# Fitting a minibinder to an Mrr domain protein

How do you cover a greasy patch of protein when charged side chains run right alongside it? Nonpolar groups favor burial, while charges give up water reluctantly unless they find a partner. Our target, a type IV restriction endonuclease Mrr domain-containing protein from Thermaceae, poses this problem with a site that mixes leucines, tyrosines and acidic residues.

The target sequence: MVYLRLANFMTPTPAPKRNLARYLAALLNRCPNWVAALPEALSGPQLTARSPSGVVYAFDLQMEGPVGEAEVEGLYKALIPGQRGVMVCQTGEYTPAALERAQEHQILLWSFEQLDYLILAAELEMNAPLAYAGLEVEAPKTYAPEAEPSITASGVFRV

The starting design, a helical minibinder of 65 residues: MSEEEKFLRKLIEALKKLRKRYPNAEEWERERTRSAIKRTKKEIIELVENSEYKEEYQEIAKDVL

A model of the two together, with the target as the first chain:
């Protein structure tokens, strides 16, 4: 009888948390009117991003799963009033308690699927795919100062 | 050209860019790039299959599917 669970090194090693945060920030910054940055603080969310409508998202990056309710609660307690929380788990494994707690706190739970849509949004330089990740895509146009739709998406928002 | 066709062509270009990037991707981002390639291909397939111009779009996307 042979169990090969420990011998299965084909599973990809998760990216280092800081490298993942920089990667996600770069992707968001390619999306029109998004501004993402890594906070200087050593604790709390590893990434924040401001949407075109002004909503601030705070991202907690979990390199290993399963993600439980304690991790979700920790993110919730670290949010500044008005921020939306996003939990990112690359394995996509969330316990049932984590799902319940995230629903209670209105925290988004991301896995590979949401990351795929972020990558696609960045490649297209369009915000529409971000809706599949649960992010706010557009604000209603009222007395917007912009005269035209966002035509120049790349790079301009970092300045 | 219709807005739907323009979007299809943008998806195709995004797929081509991701495929070109994949061989040069660093190890820590390679799995995410591969996943995004698969997702983008699925989005193209779904757009084509659900379009009233299915046959025309199949020809447009033929080289990347």
């Amino acid at each position: 009888m042979v169990y090969l669970r420990l011998a299965n090194f084909m599973t990809p090693t998760p990216a280092p948390k800081r490298n993942l945060a920089r990667y996600l920030a770069a992707l968001l910054n390619r999306c029109p009117n998004w501004v993402a940055a890594l906070p200087e603080a050593l604790s709390g969310p590893q990434l924040t991003a401001r949407s075109p409508s002004g909503v601030v998202y705070a991202f907690d990056l979990q390199m290993e799963g399963p993600v439980g309710e304690a991790e979700v609660e920790g993110l919730y307690k670290a949010l500044i009033p008005g921020q939306r929380g996003v939990m990112v788990c690359q394995t996509g494994e969330y316990t049932p308690a984590a799902l319940e707690r995230a629903q209670e706190h209105q925290i988004l739970l991301w896995s590979f699927e949401q990351l795929d849509y972020l990558i696609l949004a960045a490649e297209l330089e369009m915000n529409a795919p971000l809706a599949y990740a649960g992010l706010e895509v557009e604000a209603p146009k009222t007395y917007a100062p912009e005269a035209e739709p966002s035509i120049t998406a790349s790079g301009v928002f970092r300045v | 050209m219709s807005e739907e066709e323009k979007f299809l062509r943008k998806l195709i270009e995004a797929l081509k860019k991701l495929r070109k990037r994949y061989p040069n991707a660093e190890e820590w981002e390679r799995e995410r790039t591969r996943s995004a390639i698969k997702r983008t291909k699925k989005e193209i397939i779904e757009l084509v299959e659900n379009s009233e111009y299915k046959e025309e779009y199949q020809e447009i996307a033929k080289d990347v599917l």

Every structure and binding effect here is computed, with nothing measured. Each step makes substitutions in the baseline, the best design so far. Target residues are always identified as such, and all others belong to the binder.

## The contact faces of helices 1 and 2

Is the binder predicted to be weaker or stronger with R32→N and E43→M? Much weaker. On helix 2, R32 lies against target Y23 and hydrogen-bonds to target Q90, while E43 hydrogen-bonds to target Y117. The variant shifts, placing N32 against target F112 and M43 against target L120. Losing those polar links may hurt, though neither substitution can be singled out.

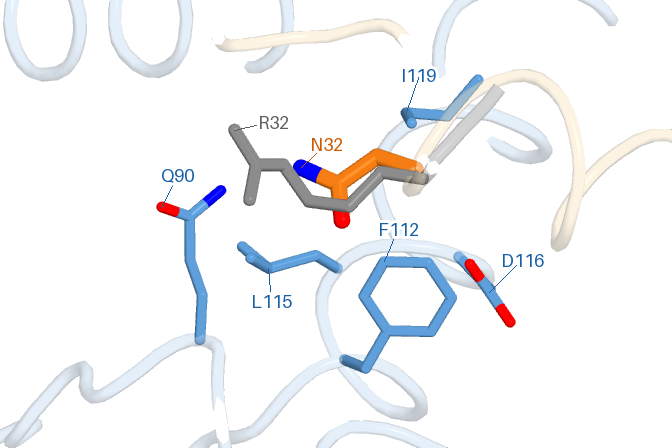
R32→N near target Q90, F112 and D116, with the old binder laid onto the new pose, the old side chain gray, the new one orange and target residues blue. These views use one predicted model apiece and draw its polar contacts as dashes; only those that persist from model to model count as bonds in the text.

Suppose we swap in F7→H and R39→A: is that a predicted upgrade? No, a large downgrade, with no reliable placement on the target. In the baseline, F7 on helix 1 touches target M126, and R39 on helix 2 forms a salt bridge with target D116. Histidine is more polar than phenylalanine and alanine cannot pair with an acid, so either could be responsible.

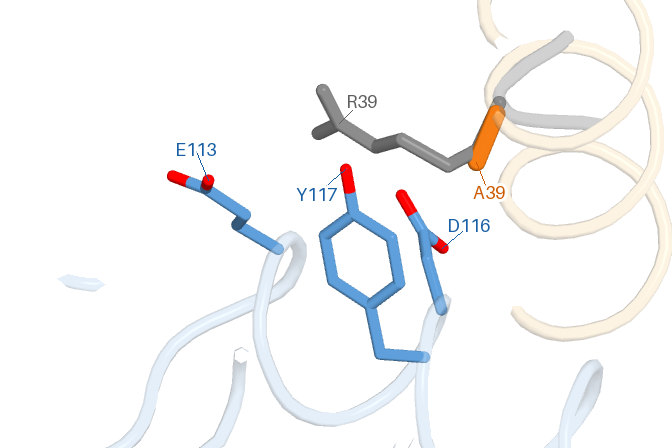
R39→A beside target E113, D116 and Y117, with the variant laid onto the earlier pose.

Would trading the baseline for the E29→M, R32→M and R39→A variant improve modelled binding? No, it is a major setback, and the binder's position becomes uncertain. These helix 2 residues originally meet target Y23, Q90 and D116, among others. Nonpolar replacements cannot reproduce the arginines' hydrogen bonding, a plausible cost.

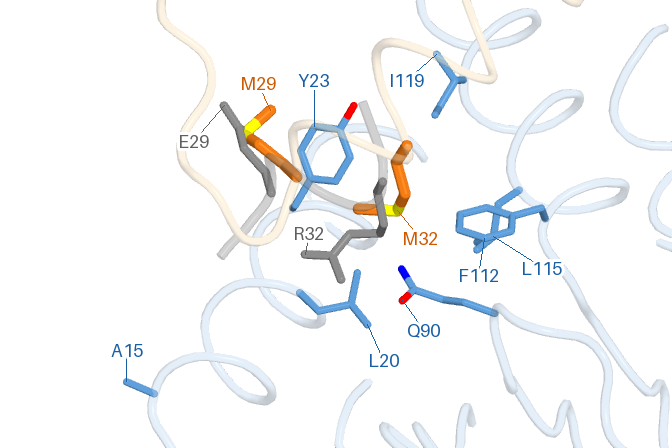
R32→M and E29→M near target L20, Y23 and Q90.

Would E43→V alone be a gain or a loss for predicted binding? A heavy loss, leaving no dependable pose. Valine is short and cannot make glutamate's hydrogen bond to target Y117. In this background, apparently, nothing makes up for that.

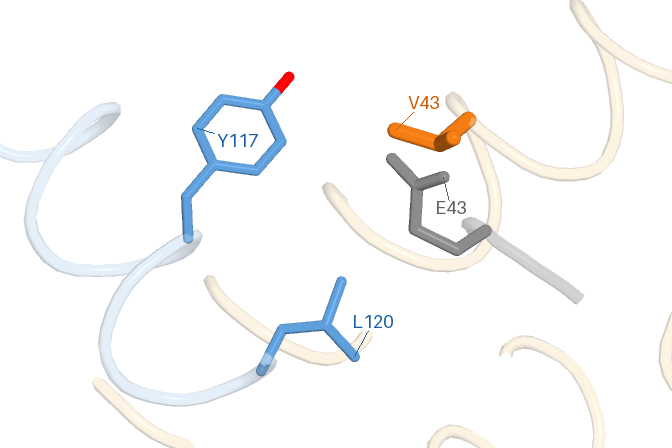
E43→V beside target Y117 and L120.

Should we expect weaker or stronger binding with L11→Q? Far weaker. L11 on helix 1 nestles against target L120 and L124, and the glutamine variant finds no convincing fit. The likely problem is burying a polar amide among side chains that cannot hydrogen-bond to it. The starting design remains the baseline.

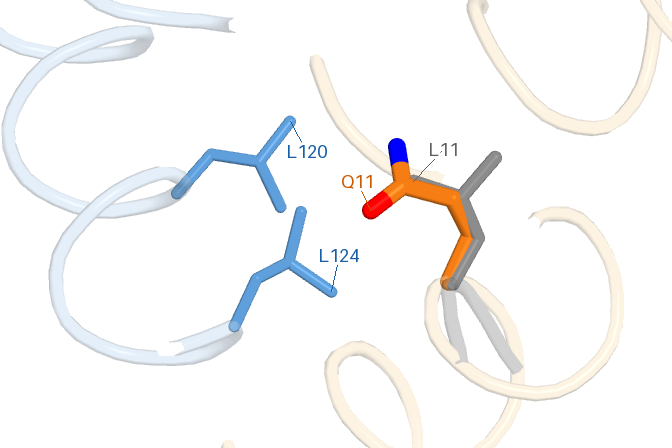
L11→Q beside target L120 and L124, with the variant overlaid on the earlier pose.

## Around the rim of the interface

If E46→K goes in, is that a computed upgrade? Yes, an upgrade, and it becomes the baseline. Neither side chain at this helix 2 position keeps steady contact with the target, so contacts don't explain the result. A more positive binder might suit the site's acidic residues.

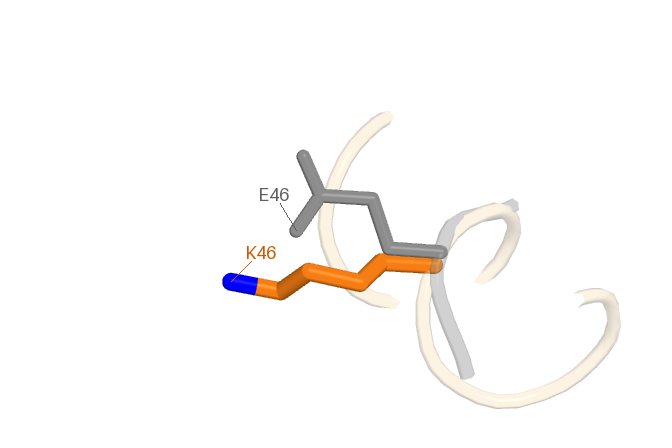
E46→K, with no target residue close enough to draw.

Would adding R21→K and L47→F improve predicted binding? Yes, an improvement, and both carry forward. K21 on helix 1 keeps arginine's salt bridge to target E123, as well as its proximity to the like-charged target R30. Position 47 on helix 2 has no consistent partner before or after. The contacts leave this gain unexplained.

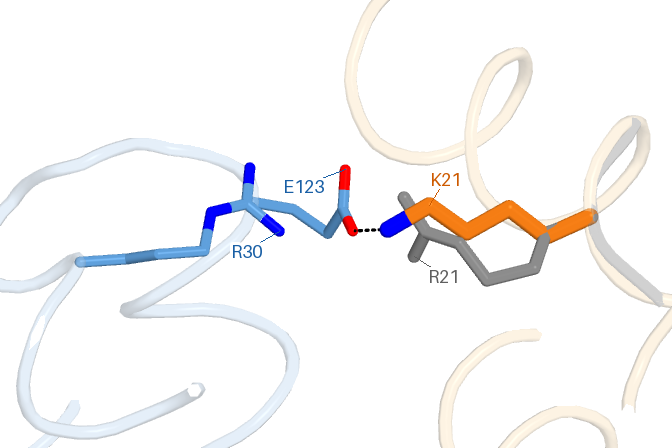
R21→K near target R30 and E123, with the old binder laid onto the new pose.

Are P23→K, E29→L and E43→V together a modelled gain or loss? A gain, and all three join the baseline. K23 on helix 1, like the proline, makes no lasting contact. L29 rests against target Y23, which glutamate only grazed, and V43 exchanges the hydrogen bond to target Y117 for nonpolar contact with target F157.

Both helix 2 substitutions put hydrocarbon against an aromatic ring, which may help. Yet E43→V alone fares badly in the starting design, so its effect seems to depend on the surrounding sequence.

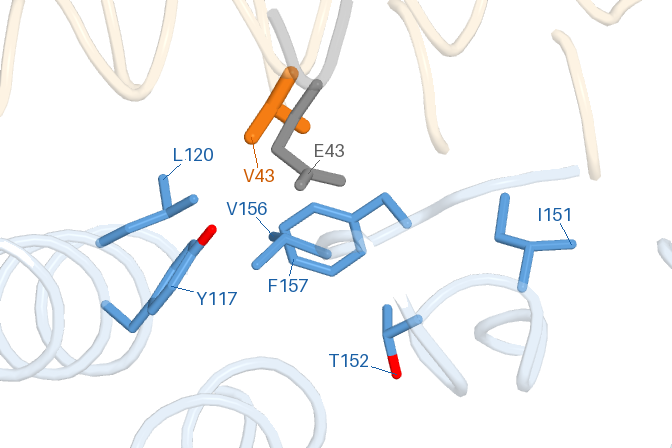
E43→V among target Y117, L120, I151 and F157.

Does the prediction come out weaker or stronger with K17→R and I60→M? Neither, so the baseline stays. K17 on helix 1 only brushes target E123, whereas arginine forms a salt bridge with it and hydrogen-bonds to its backbone. Position 60 on helix 3 stays out of the interface. The new bonds may merely repay the cost of displacing water.

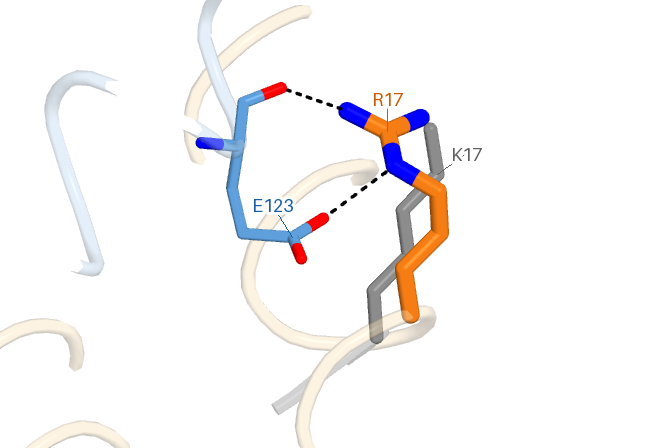
K17→R beside target E123.

## Facing the target's loops

Say we introduce E4→R, A36→N and F47→L: should we expect an upgrade? No, a steep downgrade, without a trustworthy pose. In the current baseline, E4 on helix 1 skims target V159, and F47 now touches target I151. A36 on helix 2 sits against target I119, with a backbone hydrogen bond to target D116. Asparagine may crowd that close approach, though the other substitutions could also matter.

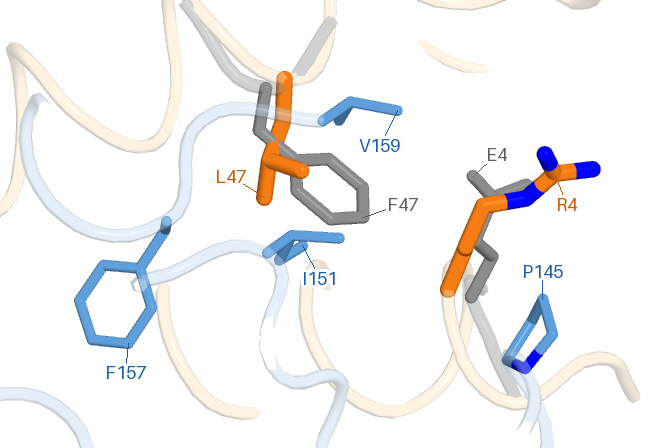
E4→R and F47→L near target I151, F157 and V159, with the variant laid onto the earlier pose.

Would moving to L18→K, T40→I and V43→L improve computed binding? No, it is a severe setback, and no clear binding arrangement emerges. L18 on helix 1 leans on target E123, while on helix 2, T40 grazes target L120 and V43 meets target F157. A new charge and larger side chains might disturb this fit.

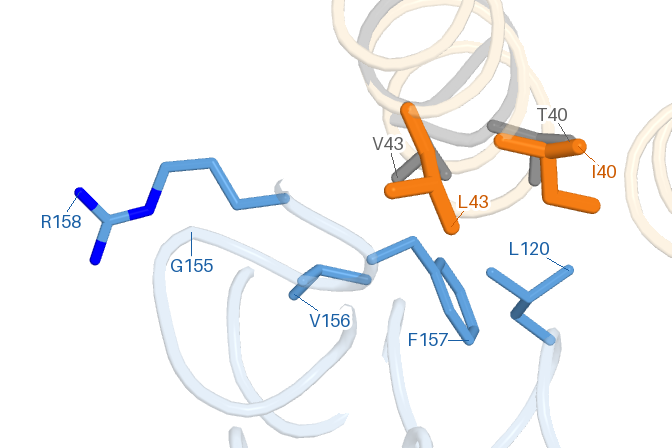
V43→L and T40→I near target L120 and F157, with the variant overlaid on the earlier pose.

Would F7→M with L29→V be a predicted gain or loss? Neither one, and the baseline holds. F7 contacts target M126, I151 and F157, while M7, in a shifted pose, meets target L124 and M126. V29 still reaches target Y23, but R32 loses its hydrogen bond to target Q90. Both substituted positions seem to tolerate another nonpolar side chain.

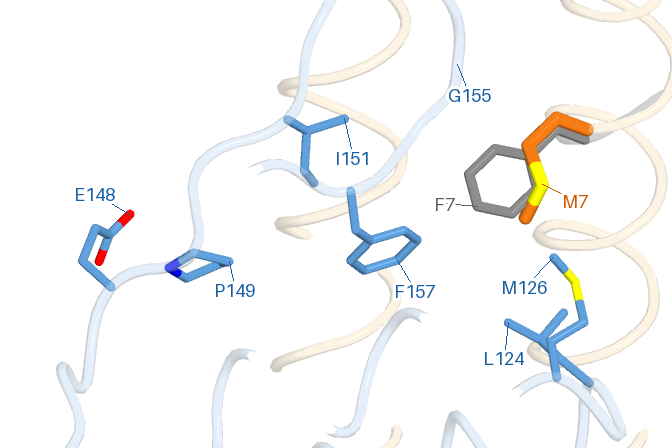
F7→M among target L124, M126, I151 and F157.

Is modelled binding weaker or stronger with K21→R, V43→M and F47→L? Weaker. R21 preserves the salt bridge to target E123, and M43 reaches target L120 as well as target F157. However, L47 lets go of target I151, and the bond from R32 to target Q90 disappears. Those losses may outweigh methionine's added reach.

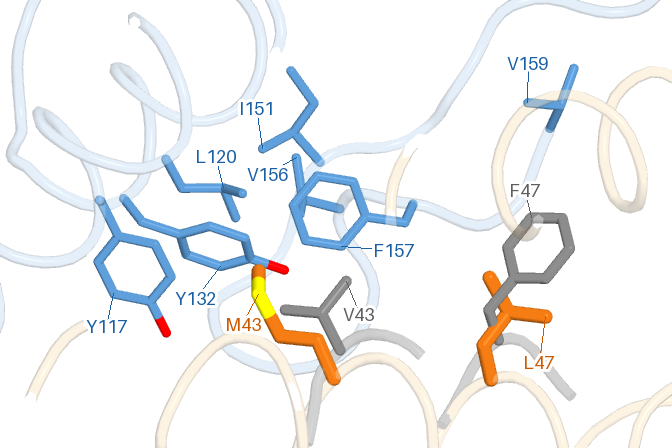
V43→M and F47→L near target L120, I151 and F157.

## The target's polar side chains

Suppose K21→R and V43→M come with S35→L instead: is that an expected upgrade? No, a large downgrade, with the binder's placement unresolved. S35 on helix 2 hydrogen-bonds to target D116, which leucine's side chain cannot do. That is a plausible cause, although the substitutions facing target E123 and F157 prevent a clean attribution.

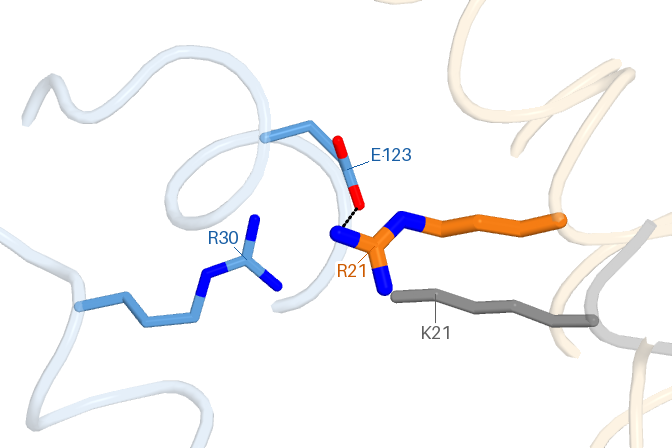
K21→R near target R30 and E123.

Would replacing the baseline with the A14→V, R32→F and V43→M variant improve predicted affinity? No, a setback. The pose moves, and V14 on helix 1 touches target E123 in addition to target L124. M43 meets target L120 instead of target F157. F32 leaves target Y23 and I119 to lie among target L20, F112 and L115, still touching target Q90 but without the hydrogen bond. The new nonpolar contacts apparently fail to repay what is lost.

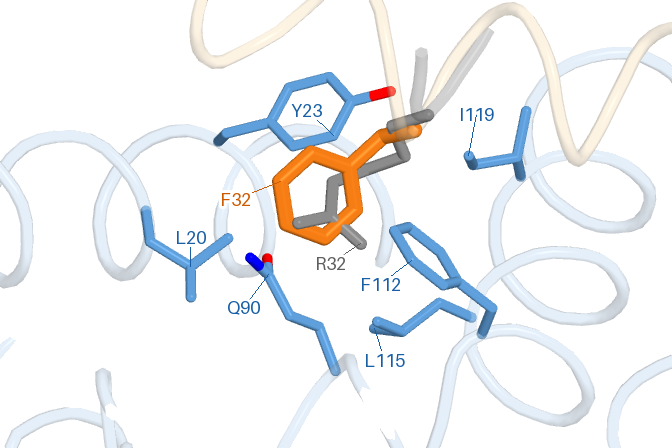
R32→F among target L20, Y23, Q90, F112 and L115.

Do E3→N, K21→V and F47→L add up to a computed gain or loss? A large loss, with no credible pose. E3 on helix 1 has no regular partner, but valine cannot keep K21's salt bridge to target E123, and leucine removes the ring that meets target I151. The latter two substitutions are the likelier causes.

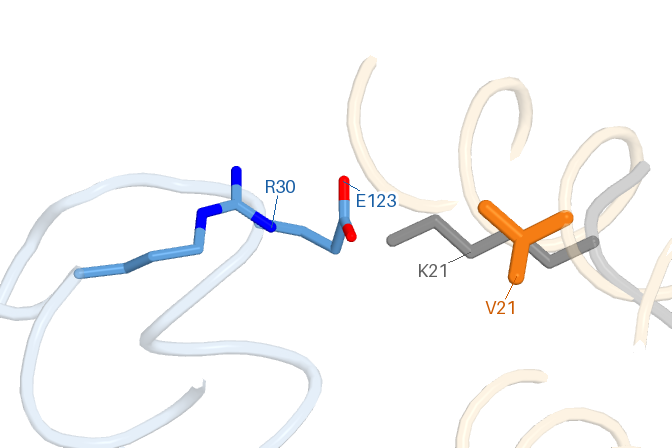
K21→V near target R30 and E123.

## The whole interface

The best design carries R21→K, P23→K, E29→L, E43→V, E46→K and L47→F. It is predicted to bind far better than the start, with a confidently modelled interface.

Its sequence: MSEEEKFLRKLIEALKKLRKKYKNAEEWLRERTRSAIKRTKKVIIKFVENSEYKEEYQEIAKDVL

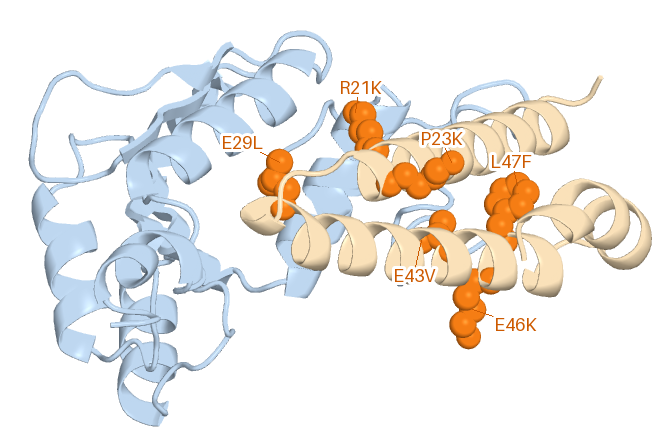
The final complex, with the target pale blue, the binder pale orange and side chains that differ from the start as orange spheres.

On helix 1, the predictions favor nonpolar residues at 7, 11 and 14, facing target L120, L124 and M126, with L18 and a positive residue at 21 beside target E123. On helix 2, they favor keeping W28 and a nonpolar residue at 29 against target Y23, R32 reaching target Q90, and S35, a small A36 and R39 around target D116. V43 and F47 cover target F157 and I151, although valine succeeds only alongside other substitutions.

Many of these preferences rest on grouped substitutions, and W28 is never varied. Within those limits, the predictions argue against a polar residue at 11, extra bulk around 36 and 40, and trading the partners of target Q90, D116 and E123 for nonpolar side chains.